# Shaping an antibody against a nuclear transport factor 2 family protein

The target is a nuclear transport factor 2 family protein from Alphaproteobacteria: MTGAPDEVAVRSLMKRYFDGLYHSDSTVLRSVFHDDLTYVNGTIGTYEHMGLEAYMTRIDARTPPATRGDPREEVIERVVFKGDQIGLVEARMTMMGRNYQDLLTLINTEDGWRVLTKVFSIVERKE

The starting antibody Fv, numbered sequentially along each chain, is: VH: EVQLVQSGAEVKKPGSSVKVSCKASGGSTNLPILSWVRQAPGQGLEWMGGIDLIFDTTNYAQKFQGRVTITADESTSTAYMELSSLRSEDTAVYYCARIFVYRNNPYVASWGQGTLVTVSS VL: NFMLTQPHSVSESPGKTVTISCTRSSGSIGSNYVYWYQQRPGSAPTTVIYRNDKRSSGVPDRFSGSIDSSSNSASLTISGLKTEDEADYYCQSYDSSLKSLVFGGGTKLTVL

The predicted pose of the binder on its target:
């Protein structure tokens, strides 16, 4: 497998990731996340740690940012592959008036690439 | 270390409302998850409700549903709890509580100093 | 939904050991972590035990926490009791169905 098809697949995965969050669409997000997802909010001053089901339940409770027309900005800063089976995405996004920095680990499954871990923090954006 | 600094004591008449503030200072000023807990004189701790700014949700204990409103102003790192239709039974110390979550189990990571609200005629 | 029940008061002499129970009324005590808070008179509570049995920073090793599934309870144990341990103690857990923090009724510890 060349790296180009995997990068295309991962960038498509990341589009579903960003769209799923913006629309608070847990059906889309379940196609992004691995069943064994580890979600960690590491923002200074807080700590949240949960699995996929708890995370999707909270997504379902949220009024979607899209309903309010919230501004969005999404950047894939780096995609790194270690062979054909694991990878890393560094990303940032603006959503709900907050700036997020994401570290996402990826694993390639029989059903395609999935995000296995999401570790993020909310940071102040410099102008 | 982060400190949660609450507004001062208040004396209120029955039927009025009170709005207590809680400001983070002295370190990290992020308050993404915060609860309010009260304690009547000689009584135990009673959870009133909380706000989660990551998921933009609020939850209230059924006892206070309809009388309590919890809000936050992220630009000032300040959360608020407003309790309306006050009764003498609402006389209590009101605490804000910074919430962390471990394996989907929220807990109090740190407490504000408390705000005494006295309801008397 | 469930309640956490604690004895109203306990007392013991300095140097002895006291155990404060925290019994869950429905569902398993093991379903959610138990936390313990100490509150001295006139002060806000502070955490002494987190995640069932972990001591918070600065808490002496004579404080310990445990879970007993057969009695469906958590316990806070203080050995080598000192007068400075005199305080109110609260257990806390989480009700995921109500999405709420649940506090025990509190236990007043007197050191005689």
């Amino acid at each position: 497998m060349t790296g180009a098809p995997d990068e295309v697949a991962v960038r498509s995965l990341m589009k579903r990731y960003f769209d799923g969050l913006y629309h608070s669409d847990s059906t889309v997000l379940r196609s992004v996340f691995h069943d064994d997802l580890t979600y960690v909010n590491g923002t200074i001053g807080t700590y949240e740690h949960m699995g996929l089901e708890a995370y999707m339940t909270r997504i379902d409770a949220r009024t979607p940012p899209a309903t309010r027309g919230d501004p969005r900005e999404e950047v894939i800063e780096r995609v790194v592959f270690k062979g054909d089976q694991i990878g890393l995405v560094e990303a940032r996004m603006t959503m709900m008036g907050r700036n997020y920095q994401d570290l996402l680990t990826l694993i390639n499954t029989e059903d395609g690439w999935r995000v296995l871990t999401k570790v993020f923090s909310i940071v102040e954006r410099k102008e | 270390e982060v400190q949660l600094v609450q507004s001062g004591a208040e004396v209120k008449k029955p039927g009025s409302s009170v709005k207590v503030s809680c400001k983070a200072s002295g370190g990290s000023t992020n308050l993404p998850i915060l609860s309010w807990v009260r304690q009547a004189p000689g009584q135990g701790l009673e959870w009133m409700g909380g706000i989660d700014l990551i998921f933009d949700t609020t939850n209230y204990a059924q006892k206070f549903q309809g009388r309590v409103t919890i809000t936050a102003d992220e630009s000032t790192s300040t959360a608020y709890m407003e309790l309306s239709s006050l009764r003498s039974e609402d006389t209590a110390v009101y605490y804000c509580a910074r919430i962390f979550v471990y394996r989907n189990n929220p807990y109090v990571a740190s407490w504000g100093q408390g705000t005494l609200v006295t309801v008397s005629s | 939904n469930f309640m956490l029940t604690q004895p109203h008061s306990v007392s013991e002499s300095p140097g002895k050991t006291v155990t404060i129970s925290c019994t869950r009324s429905s569902g398993s005590i093991g379903s959610n972590y138990v936390y313990w808070y100490q509150q001295r008179p006139g002060s806000a509570p502070t955490t002494v035990i987190y995640r069932n049995d972990k001591r918070s920073s600065g808490v002496p090793d004579r404080f310990s926490g445990s879970i007993d599934s057969s009695s469906n309870s958590a316990s806070l144990t203080i050995s080598g009791l000192k007068t400075e341990d005199e305080a109110d103690y609260y257990c806390q857990s989480y009700d995921s169905s109500l999405k709420s923090l649940v506090f025990g009724g509190g236990t007043k510890l007197t050191v005689l």

All structures and binding effects here are computed, not measured, and may be mistaken.

## Heavy CDR2 and CDR3 at the target's strand and helix

If I had to sum up the prediction for heavy T57I+V101N in a word, it'd be neutral. Heavy N101 keeps valine's backbone hydrogen bonds with target Y47 and H49 and adds a bond to E48. Heavy I57 touches target R58 as well as A61, but heavy D56 loses its salt bridge to target R68. These changes may cancel, and the starting design stays.

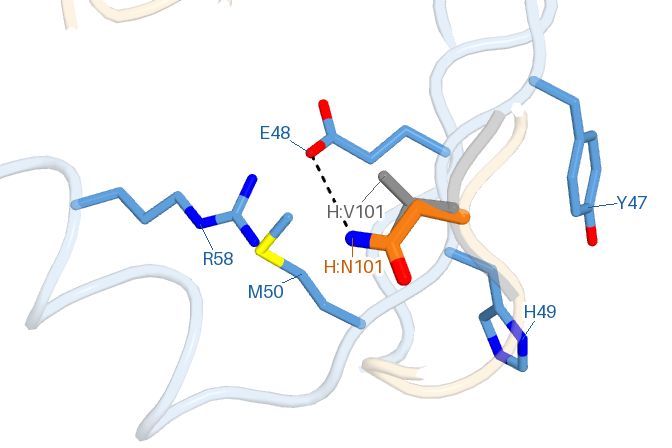
Heavy V101N, with the old side chain gray, the new one orange, and target residues including Y47, E48 and H49 blue. The close-ups each come from a single predicted structure, whose polar contacts are dashed; the discussion ignores those that don't recur across predictions.

Heavy L53F+V101G is likely, relative to the best design so far, very detrimental to binding. Both original residues bond through their backbones, heavy L53 to target R98 and heavy V101 to the target strand. The mutant cannot be placed reliably, so it is only a guess that flexible glycine loosens the strand pairing.

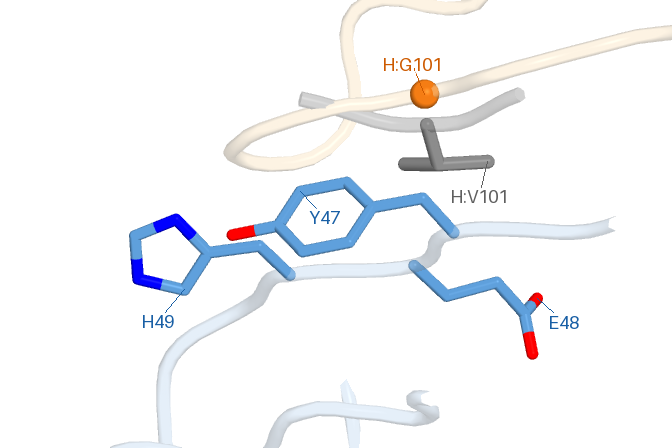
Heavy V101G laid onto the earlier pose, beside target Y47, E48 and H49.

Honestly, the heavy F55W mutant looks like a large step backward in the prediction. Heavy F55 rests against Y55 and R58 of the target helix. Tryptophan may be hard to accommodate with the surrounding loops as they stand, but there is no dependable structure to check.

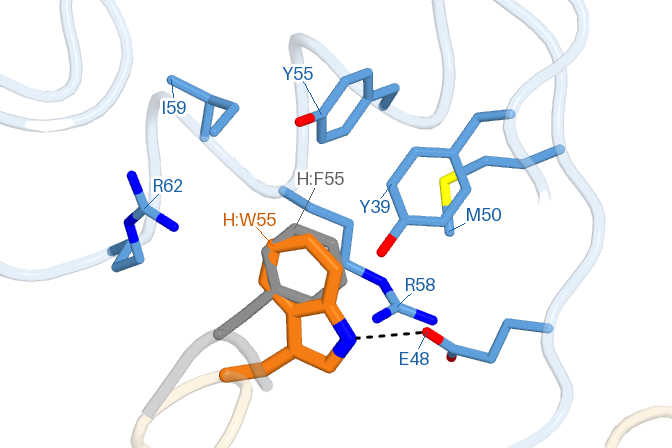
Heavy F55W near target Y55, R58 and R62.

If heavy L53D+F100T+V101H is introduced, binding is expected to weaken sharply. The mutations make hydrophobic positions polar and remove the heavy F100 ring from target G45, T46 and Y47. No clear binding mode emerges, and the blame cannot be divided.

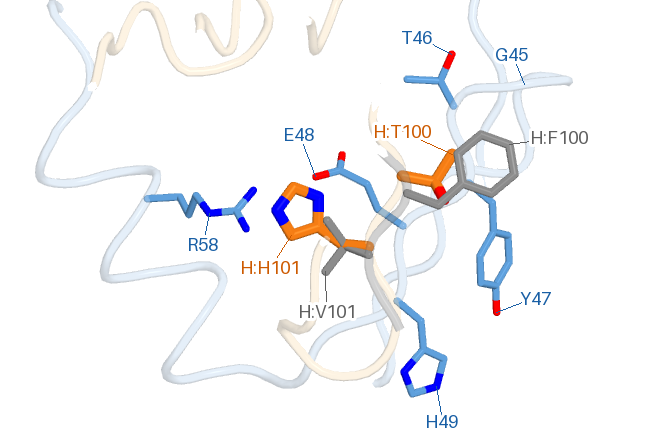
Heavy F100T+V101H along target G45 to H49.

Under heavy F55E, the interface is predicted to become weaker. Glutamate forms salt bridges with target R58 and R62 but gives up the ring's contact with target Y55. Burying an aromatic surface here seems worth more than pairing charges, which must first shed water.

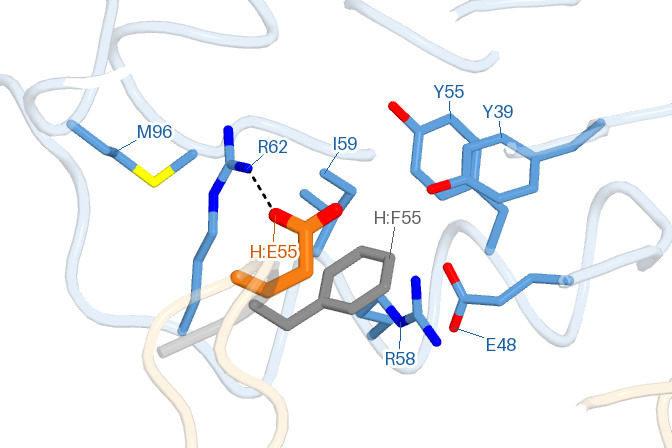
Heavy F55E beside target Y55, R58 and R62.

## Heavy CDR1 and CDR3 along target T43 to H49

In a word, the forecast for heavy S28V is neutral. Serine touches target I44 and hydrogen bonds to its backbone, whereas valine leans on target G45, and heavy N30 leaves target T43. The serine bond appears replaceable, but the mutation is not kept.

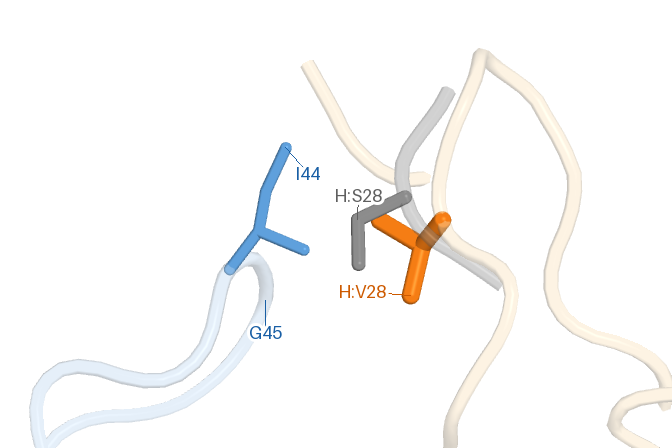
Heavy S28V beside target I44 and G45.

Heavy R103N is likely beneficial for binding, and it becomes the best design so far. The backbone pairing with target H49 persists, a further hydrogen bond to H49 appears, and heavy Y102 settles against the same histidine. The shorter, uncharged side chain may let the loop sit closer to the strand.

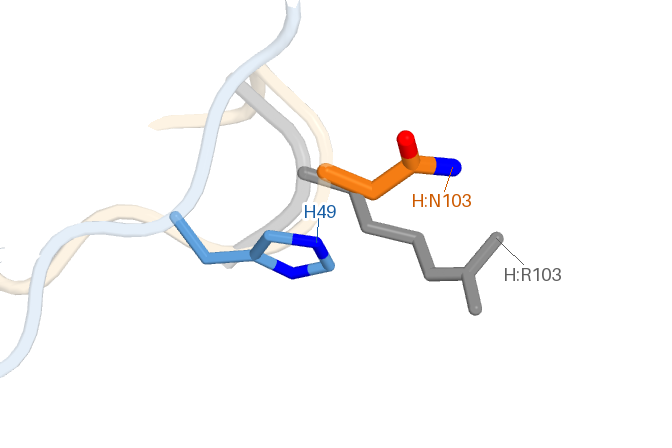
Heavy R103N beside target H49.

The heavy P32H+F100N mutant looks like an improvement in predicted binding, and both mutations are carried forward. Where proline touched target T46, histidine reaches target I122. Heavy N100 covers less of the target than phenylalanine but hydrogen bonds to the backbone of target Y47. Meanwhile heavy T29 takes over from heavy S28 at the target loop, touching T43 and bonding with I44 and T46. Either mutation could be responsible.

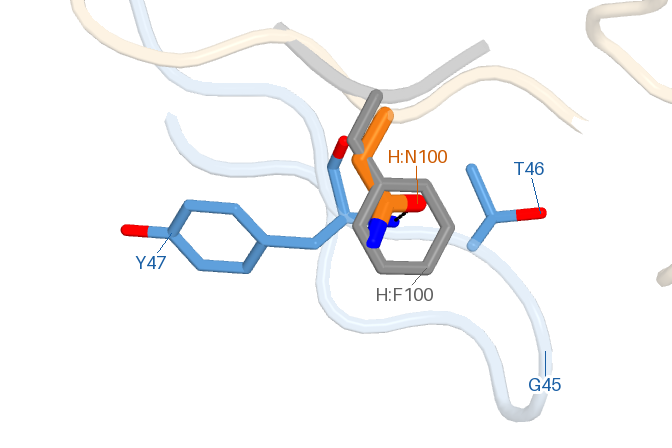
Heavy F100N beside target G45, T46 and Y47.

If heavy T29N+D56N+Y102W is introduced, modelled binding falls steeply. Heavy N29 abandons threonine's hold on the target loop, and uncharged heavy N56 cannot form the salt bridge with target R68. Heavy W102 spreads from target H49 onto Y47, apparently without making up the difference.

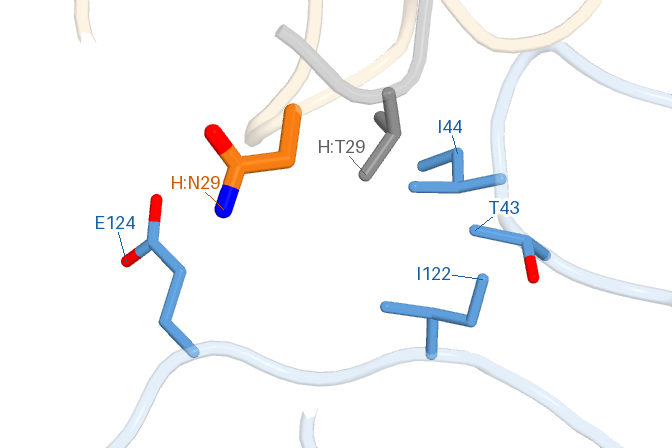
Heavy T29N near target T43, I44, I122 and E124.

Under heavy V101N alone, the computed interface becomes weaker. The backbone bonds to target Y47 and H49 and the packing against E48 all survive, so the contacts do not explain the loss. Valine's preference for strand geometry may matter, although the same mutation was tolerated alongside heavy T57I in the starting design.

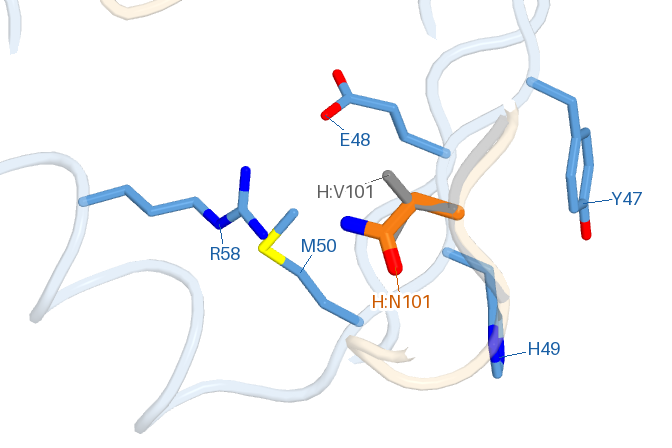
Heavy V101N beside target Y47, E48 and H49.

My one-word summary of the prediction for heavy T29I would be worse. Isoleucine is branched like threonine but lacks its hydroxyl. It lies against target I122, giving up the contact with T43 and the hydrogen bonds to I44 and T46. Since asparagine also loses these, threonine's particular mix of shape and polarity probably suits this loop.

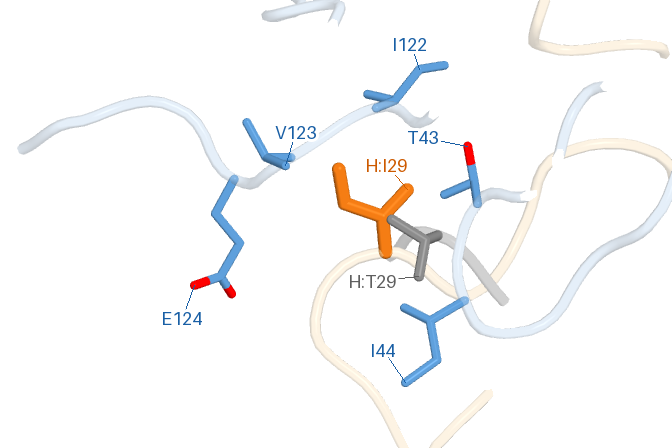
Heavy T29I near target T43, I44 and I122.

Heavy R98T+Y102L+N103S is likely to do serious harm to binding. Heavy S103 preserves the bonds to target H49, but heavy L102 only grazes the histidine that tyrosine covered. Heavy T98 loses arginine's bond to the backbone of target G45, and heavy T29 swaps its usual partners for target E124. The damage plausibly comes from several places.

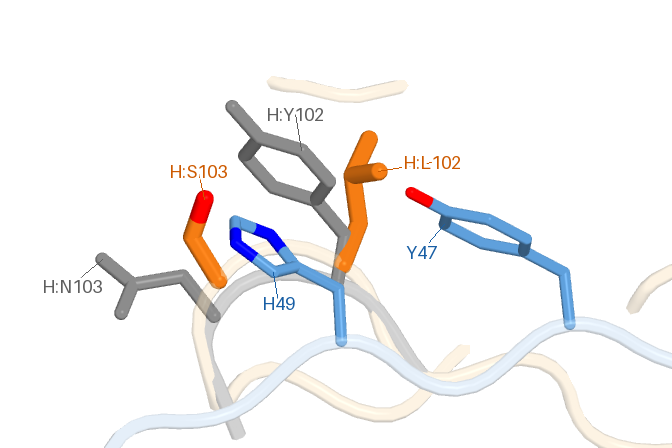
Heavy Y102L+N103S beside target Y47 and H49.

## The target helix and its neighboring strands

Frankly, the heavy I54W+F55E+N103T mutant looks like a major setback in the model. Heavy I54 only brushes the target, whereas tryptophan presses on target T43, T46, R98 and I122. The antibody shifts, and heavy T29 loses its loop contacts. Heavy T103 still bonds to target H49, but heavy E55 trades aromatic packing on target Y39 and Y55 for a salt bridge to R62, much the exchange that was unfavorable alone.

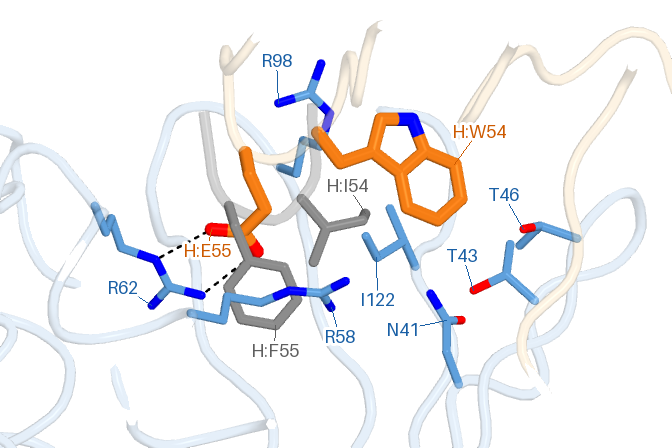
Heavy I54W+F55E among target T43, T46, R58, R62, R98 and I122.

If heavy I54S+F55W+T57F is introduced, binding is predicted to weaken. Heavy W55 fits this time, adding contacts with target I59 and R62 and a hydrogen bond to E48. However, heavy S54 remains loosely engaged, heavy F57 loses threonine's contact with target A61, and heavy D56 parts from target R68. Losses around the tryptophan may outweigh what it adds.

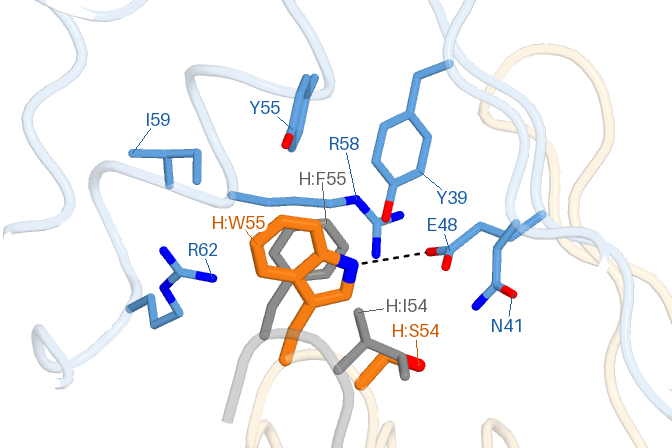
Heavy I54S+F55W among target Y39, E48, Y55, R58, I59 and R62.

Under heavy D56R+N104H with light K99R, the interface is expected to become much weaker. Reversing the charge at heavy 56 removes the salt bridge to target R68 and, despite new contacts with target M96, puts a positive charge beside target R98, where repulsion is plausible. Heavy H104 gains target M50 but loses asparagine's bond to target R58, and heavy T29 again slips off its loop. Light R99 makes no lasting contact.

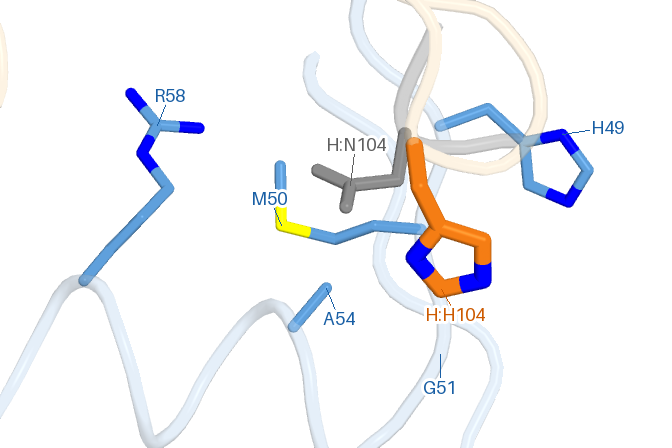
Heavy N104H near target H49, M50, A54 and R58.

Summed up in a word, the prediction for heavy F55W+N100F with light S100G is better, and all three mutations are kept. Heavy W55 lies across target Y55, R58, I59 and R62 and hydrogen bonds to E48, which phenylalanine's ring cannot do. Restored heavy F100 exchanges asparagine's hydrogen bond for coverage of target G45, T46 and Y47, while light 100 has no stable contact before or after. The antibody shifts, and heavy D56 leaves target R68. Because heavy F55W fared badly in other settings, any benefit from it probably depends on the surrounding sequence.

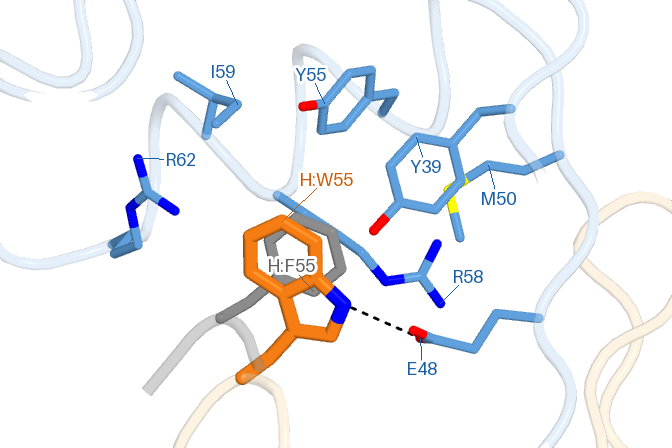
Heavy F55W among target E48, Y55, R58, I59 and R62.

Heavy T29L+F100V+V101Y is likely, relative to the best design so far, highly detrimental to binding. It alters heavy T29, now against target T43, I122 and V123, removes the heavy F100 ring, and puts a bulky side chain beside target E48. Crowding is possible, but the modelled placement is too uncertain to show a cause.

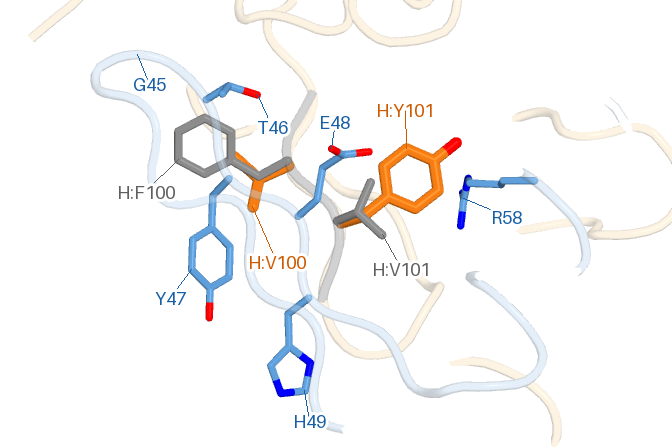
Heavy F100V+V101Y laid onto the earlier pose, along target G45 to H49.

## The whole interface

The best design overall carries heavy P32H+F55W+R103N and light S100G, and is predicted to bind far better than the start, with a confidently modelled interface: VH: EVQLVQSGAEVKKPGSSVKVSCKASGGSTNLHILSWVRQAPGQGLEWMGGIDLIWDTTNYAQKFQGRVTITADESTSTAYMELSSLRSEDTAVYYCARIFVYNNNPYVASWGQGTLVTVSS VL: NFMLTQPHSVSESPGKTVTISCTRSSGSIGSNYVYWYQQRPGSAPTTVIYRNDKRSSGVPDRFSGSIDSSSNSASLTISGLKTEDEADYYCQSYDSSLKGLVFGGGTKLTVL

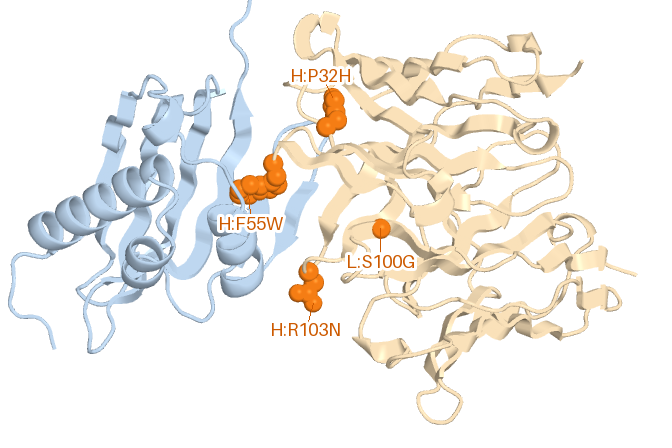
The final complex, with the target pale blue, the antibody pale orange, and side chains that differ from the start as orange spheres.

The predictions favor a binder that pairs its backbone with target Y47 and H49, here through heavy V101, N103 and N104. Valine suits heavy 101, asparagine outperforms arginine at heavy 103, and an aromatic ring at heavy 102 covers target H49. Heavy 100 can serve through either phenylalanine's packing or asparagine's hydrogen bond.

Around the target loop from T43 to T46, they favor threonine at heavy 29, with the long heavy R98 reaching the backbone of target G45. Against the helix they favor an aromatic residue at heavy 55, with tryptophan succeeding only in a compatible background. An acidic heavy 56 complements target R68 or, in the final design, target R98.

They argue against glutamate at heavy 55 and isoleucine at heavy 29. Less directly, since the evidence comes from combined mutations, they also discourage a positive charge at heavy 56 and glycine or bulky rings at heavy 101.